# Substitutions in a nanobody against Csm2

## The starting design

The starting design is a 113-residue nanobody modeled against the CRISPR system Cms protein Csm2 of Cruoricaptor ignavus. All structures and binding outcomes here are computed, not measured.

Target sequence: MPTMTEMANDVKTKYFSQTFDNLLKLGDSEKAKDMDIDKTFKDIEGFIEYTYATNNPNRKQESITTHQLRNVFSKIVGVKEVSELKMIRPNLAYISARQSNKKAKEFMSFVDLLIQNVNSKEQLESFKKTMEAFVAYHKFHK

Starting nanobody: EVQLVESGGGVVQPGGSLRLSCVASRIIFRRYVMAWYRQTPGNQRDWLATITFRGSANYADSVKGRFTVSRDNAKNTVYLQMNSLRPEDTALYYCRDLAYDYWGQGTLVTVSS

The two are predicted to dock like this:
Amino acid sequence: MPTMTEMANDVKTKYFSQTFDNLLKLGDSEKAKDMDIDKTFKDIEGFIEYTYATNNPNRKQESITTHQLRNVFSKIVGVKEVSELKMIRPNLAYISARQSNKKAKEFMSFVDLLIQNVNSKEQLESFKKTMEAFVAYHKFHK
Amino acid sequence: EVQLVESGGGVVQPGGSLRLSCVASRIIFRRYVMAWYRQTPGNQRDWLATITFRGSANYADSVKGRFTVSRDNAKNTVYLQMNSLRPEDTALYYCRDLAYDYWGQGTLVTVSS
């Protein structure tokens, strides 16, 4: 069974090969000017649709649920400091370990990878914008 | 069950082009995320490209700029356009459904003079 790190790196490679770094720059107006914003949001939409949507009624349990997404987002929305964000990582690992749902494990592992790469307040704000985009695209495709 | 069938492989000279196809059968209600891989003898399958249902495409560095993945959802088909082919691109090429881990049988591409 792949580790959280292996799952997260797989998501980064397959869904965000050109845009991973952009996910931590969305809240920085100077850095946002230098990125392909349309590609970045297209990659976010594509990944979220993969994790949420299923139109196969026999495979319903293989998608991330609204409850799982809200649970993750609720832990993040009020964070003000990078150190507070890093302290969430054990909780994400616990949540991921309890999932039988491959897509939920991949999602949570990828969120953990994003958190690992947050080292400044600007990146924290950008991470929050990325999480908001995840929620928005999930709600849109419901 | 999904069945994936690759086609379009063949022999081509260095600098040439090929277009591979991957037709997915029995897709009724799924939003597919598809990927292309390749394999040389004795090695693991290497990821080359991913295309999501909405058309978001991502590429391995080794093929970026030379290969283009695309899809025609009405035909349940994903394509890999391979340009500026090199001898090191010689491999068995596979498509894969990333959601449910289905693989095709592969199509052979040989780049030699």

Numbering is sequential along each chain and follows no antibody scheme. Residues belong to the nanobody unless identified as the target's.

Of the three binding loops, CDR2 makes the broadest contact: Asn58 hydrogen-bonds to target Tyr15, Ser17 and Asp43, and Arg54 forms a salt bridge with target Glu49. In CDR1, Arg31 pairs with the same glutamate, and Val33 rests against target Tyr15 and Tyr50. In CDR3, Ala99 meets target Tyr50 and Tyr100 lies against target Arg59. Framework residues Tyr37 and Trp47 contact target Lys14.

## Y100D and Y102L

The first variant modeled is Y100D with Y102L, both in CDR3, and it appears to enhance binding. Where tyrosine only leaned on target Arg59, Asp100 offers a complementary negative charge and forms a salt bridge. It also hydrogen-bonds to target Thr54 and the Asn55 backbone, while neighboring Ala99 gains contacts with target Ala53 and Lys103. Leu102 makes no lasting contact, so aspartate is the likelier contributor, though neither is tested alone. Both substitutions are carried forward.

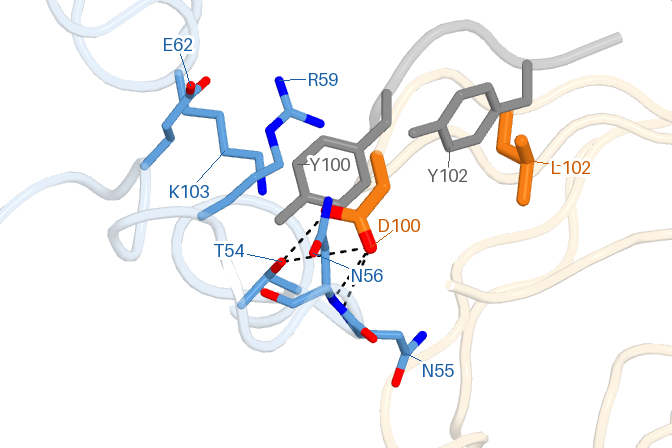
Y100D and Y102L near target Thr54, Asn55 and Arg59, with old side chains gray, new ones orange and target residues blue. Here and below, any dashes link polar atoms that lie close in one sampled model; a bond that most other predictions lack is treated as absent in the text.

## N58D and Y59H

Per the model, N58D with Y59H in CDR2 probably lowers affinity greatly relative to the best design so far. Asn58 hydrogen-bonds to target Asp43, and the Tyr59 backbone to target Ser17. Aspartate lacks asparagine's donor group and would bring negative charge beside another carboxylate. That explanation is an inference, since the variant cannot be placed reliably. Neither substitution is kept.

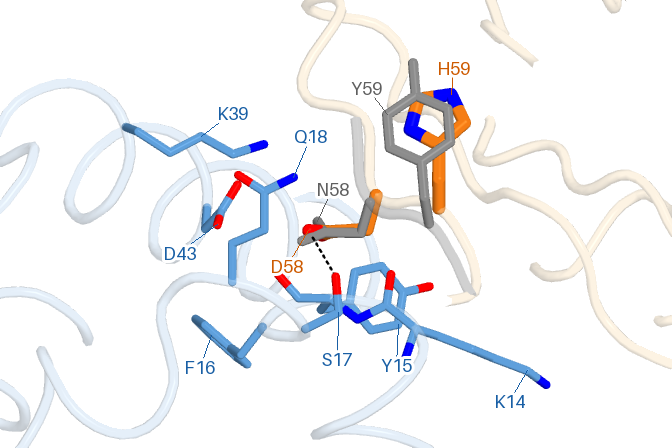
N58D and Y59H with target Tyr15, Ser17 and Asp43.

## F53G and D100P

If F53G in CDR2 and D100P in CDR3 are made, binding is predicted to be much poorer. Glycine removes the ring that lay against target Glu49. Proline touches target Asn56 but has neither a carboxylate nor a backbone NH, and the polar bonds of Asp100 disappear. The pair is set aside.

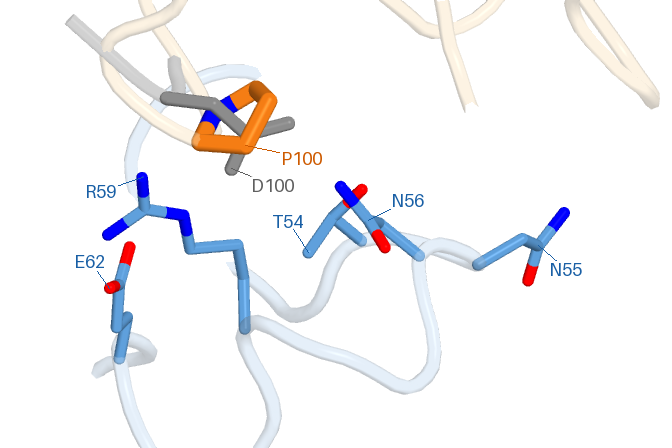
D100P with target Thr54, Asn55, Asn56 and Arg59.

## T50Y and D100L

Modeled next are T50Y in CDR2 and D100L, which appear to impair binding severely. Thr50 hydrogen-bonds to the backbone of target Lys14, where a tyrosine may be too bulky, and leucine cannot reproduce aspartate's salt bridge. No dependable arrangement emerges to confirm either idea, and both substitutions are dropped.

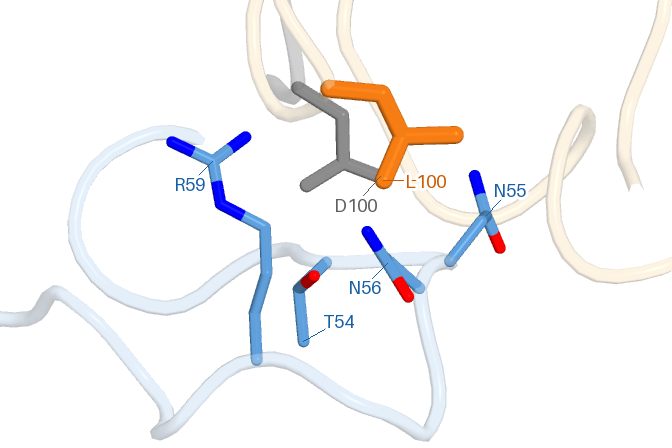
D100L laid onto the earlier design's pose, with target Thr54, Asn55 and Arg59.

## G55L and D97P

According to the model, G55L in CDR2 with D97P in CDR3 probably lowers affinity sharply. Gly55 only grazes target Lys42, as Asp97 does target Asn55, so these contacts do not explain the result. Proline might distort CDR3, but the variant's placement is too uncertain to tell. The best design so far stands.

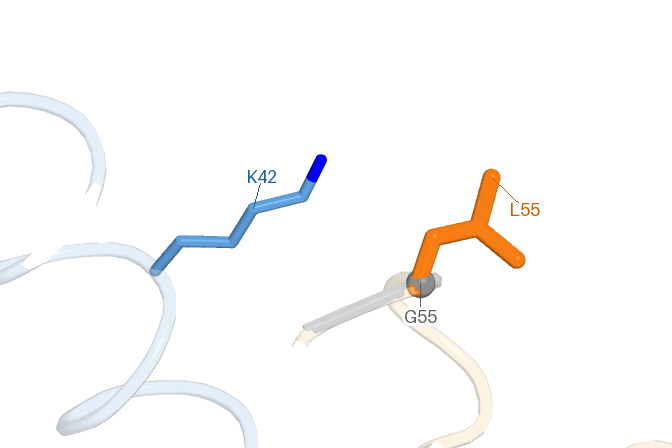
G55L beside target Lys42.

## F53N and D100Q

With F53N and D100Q, binding is expected to be poorer. Asn53 stays against target Glu49 and adds a hydrogen bond to it. Gln100, longer than aspartate and uncharged, only brushes target Asn55 and Arg59. The new bond in CDR2 seemingly cannot make up for those lost in CDR3, and neither change is retained.

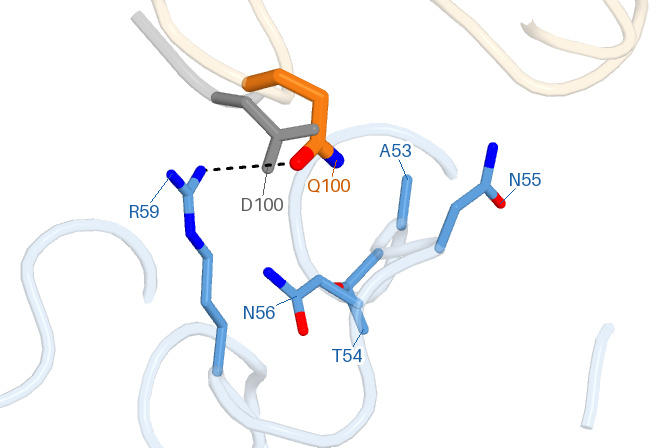
D100Q with target Thr54, Asn55 and Arg59.

## S56R and L98Y

The case modeled here is S56R in CDR2 with L98Y in CDR3, and it appears to impair binding greatly. Ser56 lies against target Lys42 and hydrogen-bonds to target Asp43, while Leu98 skims target Lys14, Tyr15 and Tyr50. Larger residues could crowd both sites, and arginine adds positive charge near a lysine, although there is no trustworthy structure to show this. Both are discarded.

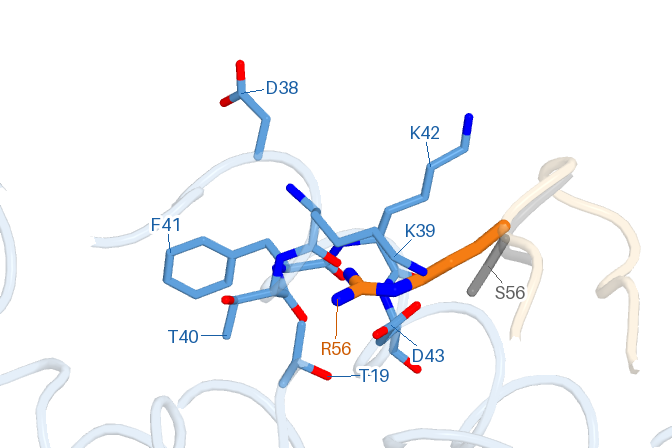
S56R laid onto the earlier design's pose, with target Lys39, Lys42 and Asp43.

## Y32H and R54K

Per the model, Y32H in CDR1 with R54K in CDR2 probably lowers affinity. The local contacts give no clear reason: His32 still meets target Asn55, and Lys54 preserves the salt bridge that arginine now makes with target Glu45. Elsewhere, however, Thr52, Phe53 and Tyr59 lose contacts, suggesting that even conservative substitutions can shift CDR2. Neither is adopted.

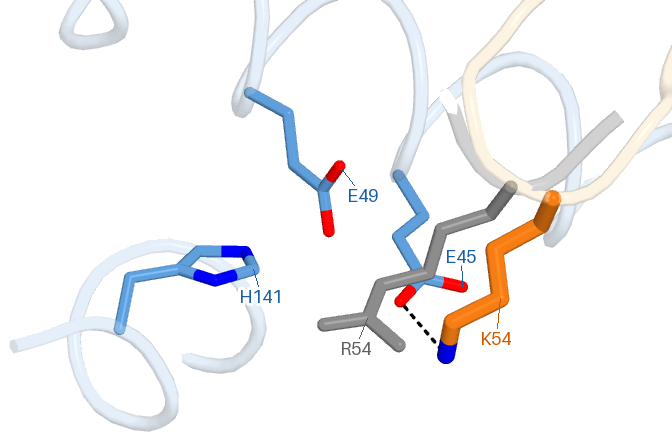
R54K with target Glu45, Glu49 and His141.

## Y32D and D100H

If Y32D and D100H are made, predicted binding is far poorer. Asp32 loses the ring's contact with target Asn55, and His100 only grazes that residue, with no salt bridge to target Arg59. An aspartate in CDR1 apparently cannot stand in for the one in CDR3. The best design so far is unchanged.

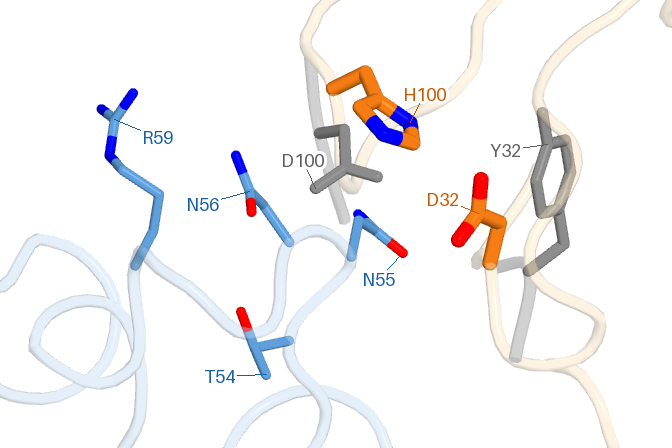
D100H and Y32D with target Thr54, Asn55 and Arg59.

## A57Q and D100S

Modeling A57Q in CDR2 with D100S suggests impaired binding. Position 57 bonds to target Lys39 through its own backbone, and glutamine preserves this. Ser100 retains only a glancing contact with target Asn55, so being small and polar is probably not enough here. The pair is not carried forward.

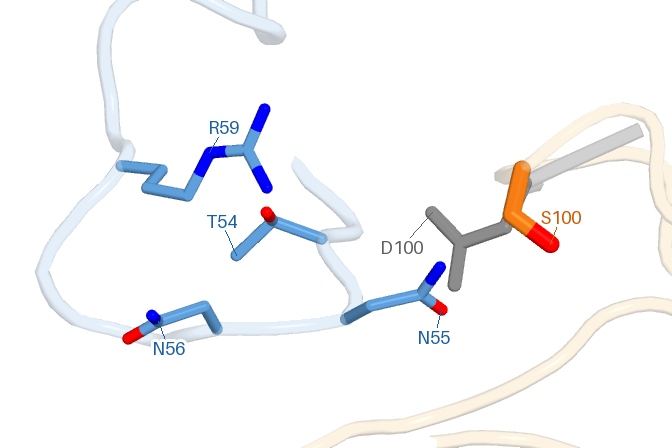
D100S with target Thr54, Asn55 and Arg59.

## R31N and N58Y

In the model, R31N in CDR1 with N58Y in CDR2 probably lowers affinity by a wide margin. Arg31 rests on target Ala53, while the compact amide of Asn58 bonds among target Tyr15, Ser17 and Asp43. A bulky ring is unlikely to reproduce that geometry, though the variant finds no convincing orientation to inspect. Neither substitution is kept.

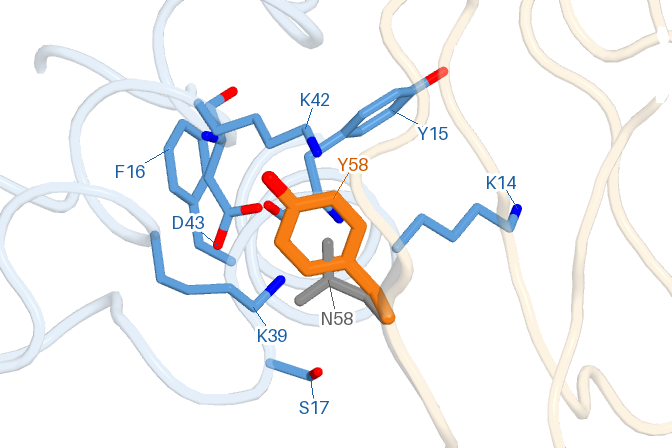
N58Y laid onto the earlier design's pose, with target Tyr15, Ser17 and Asp43.

## Y32F and A99G

If Y32F in CDR1 and A99G in CDR3 are made, binding is predicted to be better. Phe32 touches target Asn55 more lightly than tyrosine did, and Gly99 gives up contact with target Ala53 while keeping its backbone bond to target Lys103. The gains lie elsewhere: Phe29, Thr50 and Leu98 settle against target Lys60, Tyr15 and Tyr50, respectively. Trimming a hydroxyl and a methyl may let the loops sit closer. This becomes the best design so far.

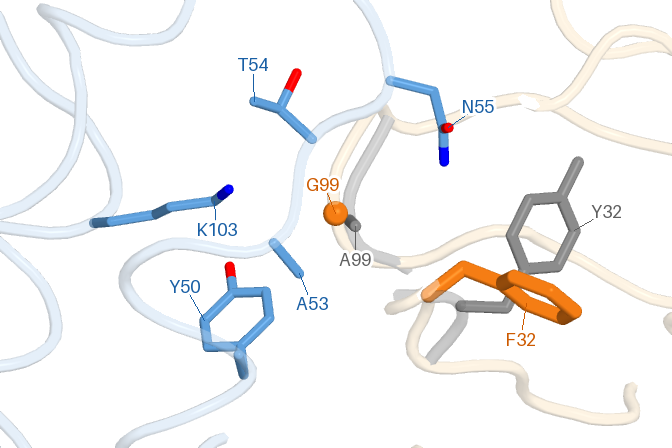
A99G and Y32F with target Tyr50, Ala53, Asn55 and Lys103.

## G55E and A57N

What is modeled now is G55E with A57N, both in CDR2, and it appears to enhance binding. Their own contacts do not explain this: position 55 still only brushes target Lys42, and position 57 keeps its backbone bond to target Lys39. The Arg54 backbone, however, gains hydrogen bonds to target Lys42 and Glu49. The loop may be better seated, and glutamate may suit the nearby lysines. Both substitutions are carried forward.

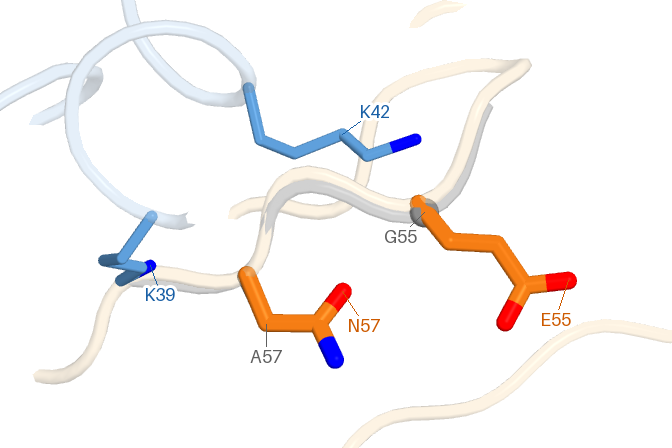
A57N and G55E with target Lys39 and Lys42.

## I27D and R31Y

Per the model, I27D with R31Y, both in CDR1, probably lowers affinity. Asp27 loses isoleucine's faint contact with target Asn55. Tyr31 lies against target Tyr52 and Ala53, replacing arginine's hydrogen bond to the backbone of target His141. Val2, Ile28 and Phe29 also lose contacts with target Asn55 and Pro57, which may outweigh the new packing. The pair is dropped.

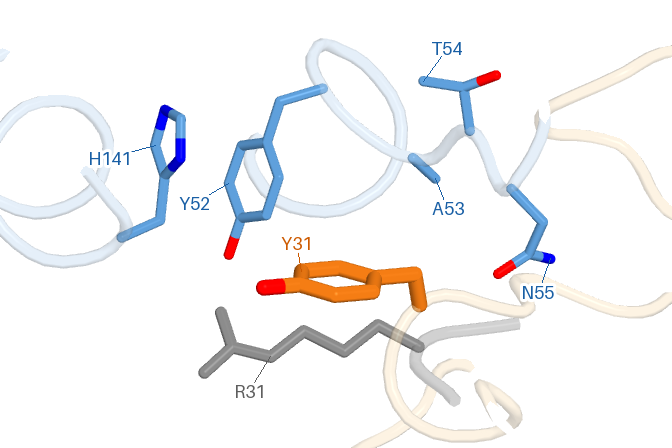
R31Y with target Tyr52, Ala53 and His141.

## E55T and G99R

With E55T in CDR2 and G99R in CDR3, binding is expected to be much poorer. Thr55 still skims target Lys42 but lacks a complementary charge. Arg99 gains hydrogen bonds to the target backbone at Tyr52 and Ala53, yet brings positive charge close to target Lys103. Repulsion, together with contacts lost by Val2, Ile28 and Phe29, plausibly costs more than those bonds supply. Neither change is retained.

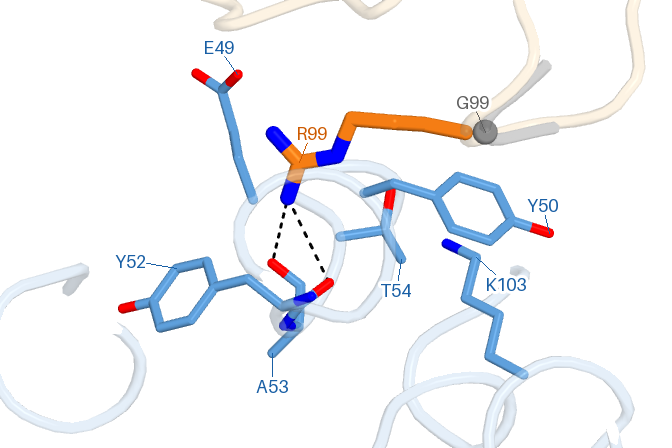
G99R with target Tyr50, Tyr52, Ala53 and Lys103.

## F32L and L98I

As modeled, F32L in CDR1 with L98I in CDR3 appears to impair binding greatly. Locally little changes: position 32 still grazes target Asn55, and position 98 still rests on target Tyr50. Yet Val2 and Ile28 lose contacts with target Asn55 and Pro57. Side-chain shape may therefore help position the loops even when hydrophobicity is conserved. The best design so far stands.

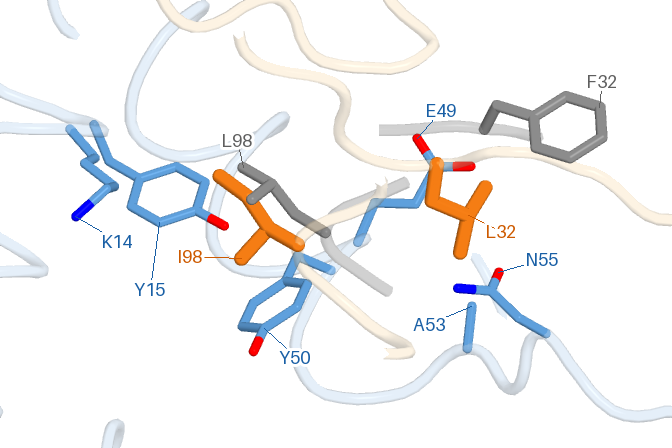
L98I and F32L with target Tyr15, Tyr50 and Asn55.

## I28P and D101I

According to the model, I28P in CDR1 with D101I in CDR3 probably lowers affinity sharply. Ile28 lies against target Pro57 and bonds through its backbone to target Asn55. Proline, which lacks a backbone NH, keeps neither contact, and Val2 and Phe29 also release that asparagine. Ile101 loses aspartate's slight contacts with target Arg59 and Lys102, and perhaps their electrostatic attraction. New contacts by Arg31, Thr50 and Phe53 seem not to compensate, and both substitutions are discarded.

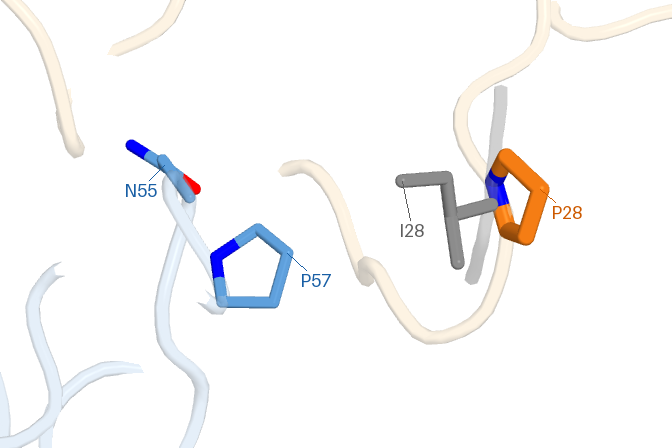
I28P with target Asn55 and Pro57.

## The final design

The best design overall carries Y32F, G55E, A57N, A99G, Y100D and Y102L. It is predicted to bind far better than the start, with a confidently modeled interface.

Final nanobody: EVQLVESGGGVVQPGGSLRLSCVASRIIFRRFVMAWYRQTPGNQRDWLATITFRESNNYADSVKGRFTVSRDNAKNTVYLQMNSLRPEDTALYYCRDLGDDLWGQGTLVTVSS

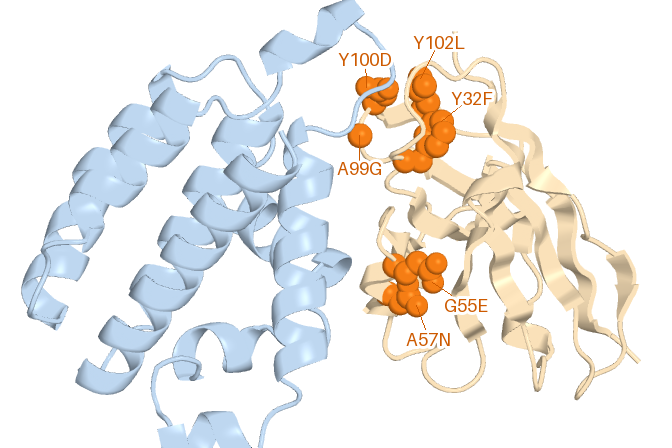
The final complex, with the target pale blue, the nanobody pale orange and side chains that differ from the start as orange spheres.

## What this target wants from a binder

Because substitutions come in pairs, preferences at single positions are inferences. The predictions most consistently favor aspartate at position 100, whose final contacts include hydrogen bonds to target Thr54, Asn55 and Arg59, though no longer the salt bridge. In CDR2 they favor a compact amide at 58, small hydroxyl residues at 50 and 56, and arginine at 54 facing target Glu45 and Glu49. Glu55 and Asn57 are favored together near target Lys42 and Lys39.

Hydrophobic Val33 and Leu98 cover target Tyr50, while Ile28 and Phe29 hold the target loop around Asn55. Phenylalanine at 32 with glycine at 99 appears to support this arrangement.

The predictions argue against bulky replacements at 50, 56 and 58, like charges beside target Asp43 or Lys103, and proline where the backbone makes hydrogen bonds. They also disfavor changes that loosen CDR1 from target Asn55 and Pro57, even when new contacts form elsewhere.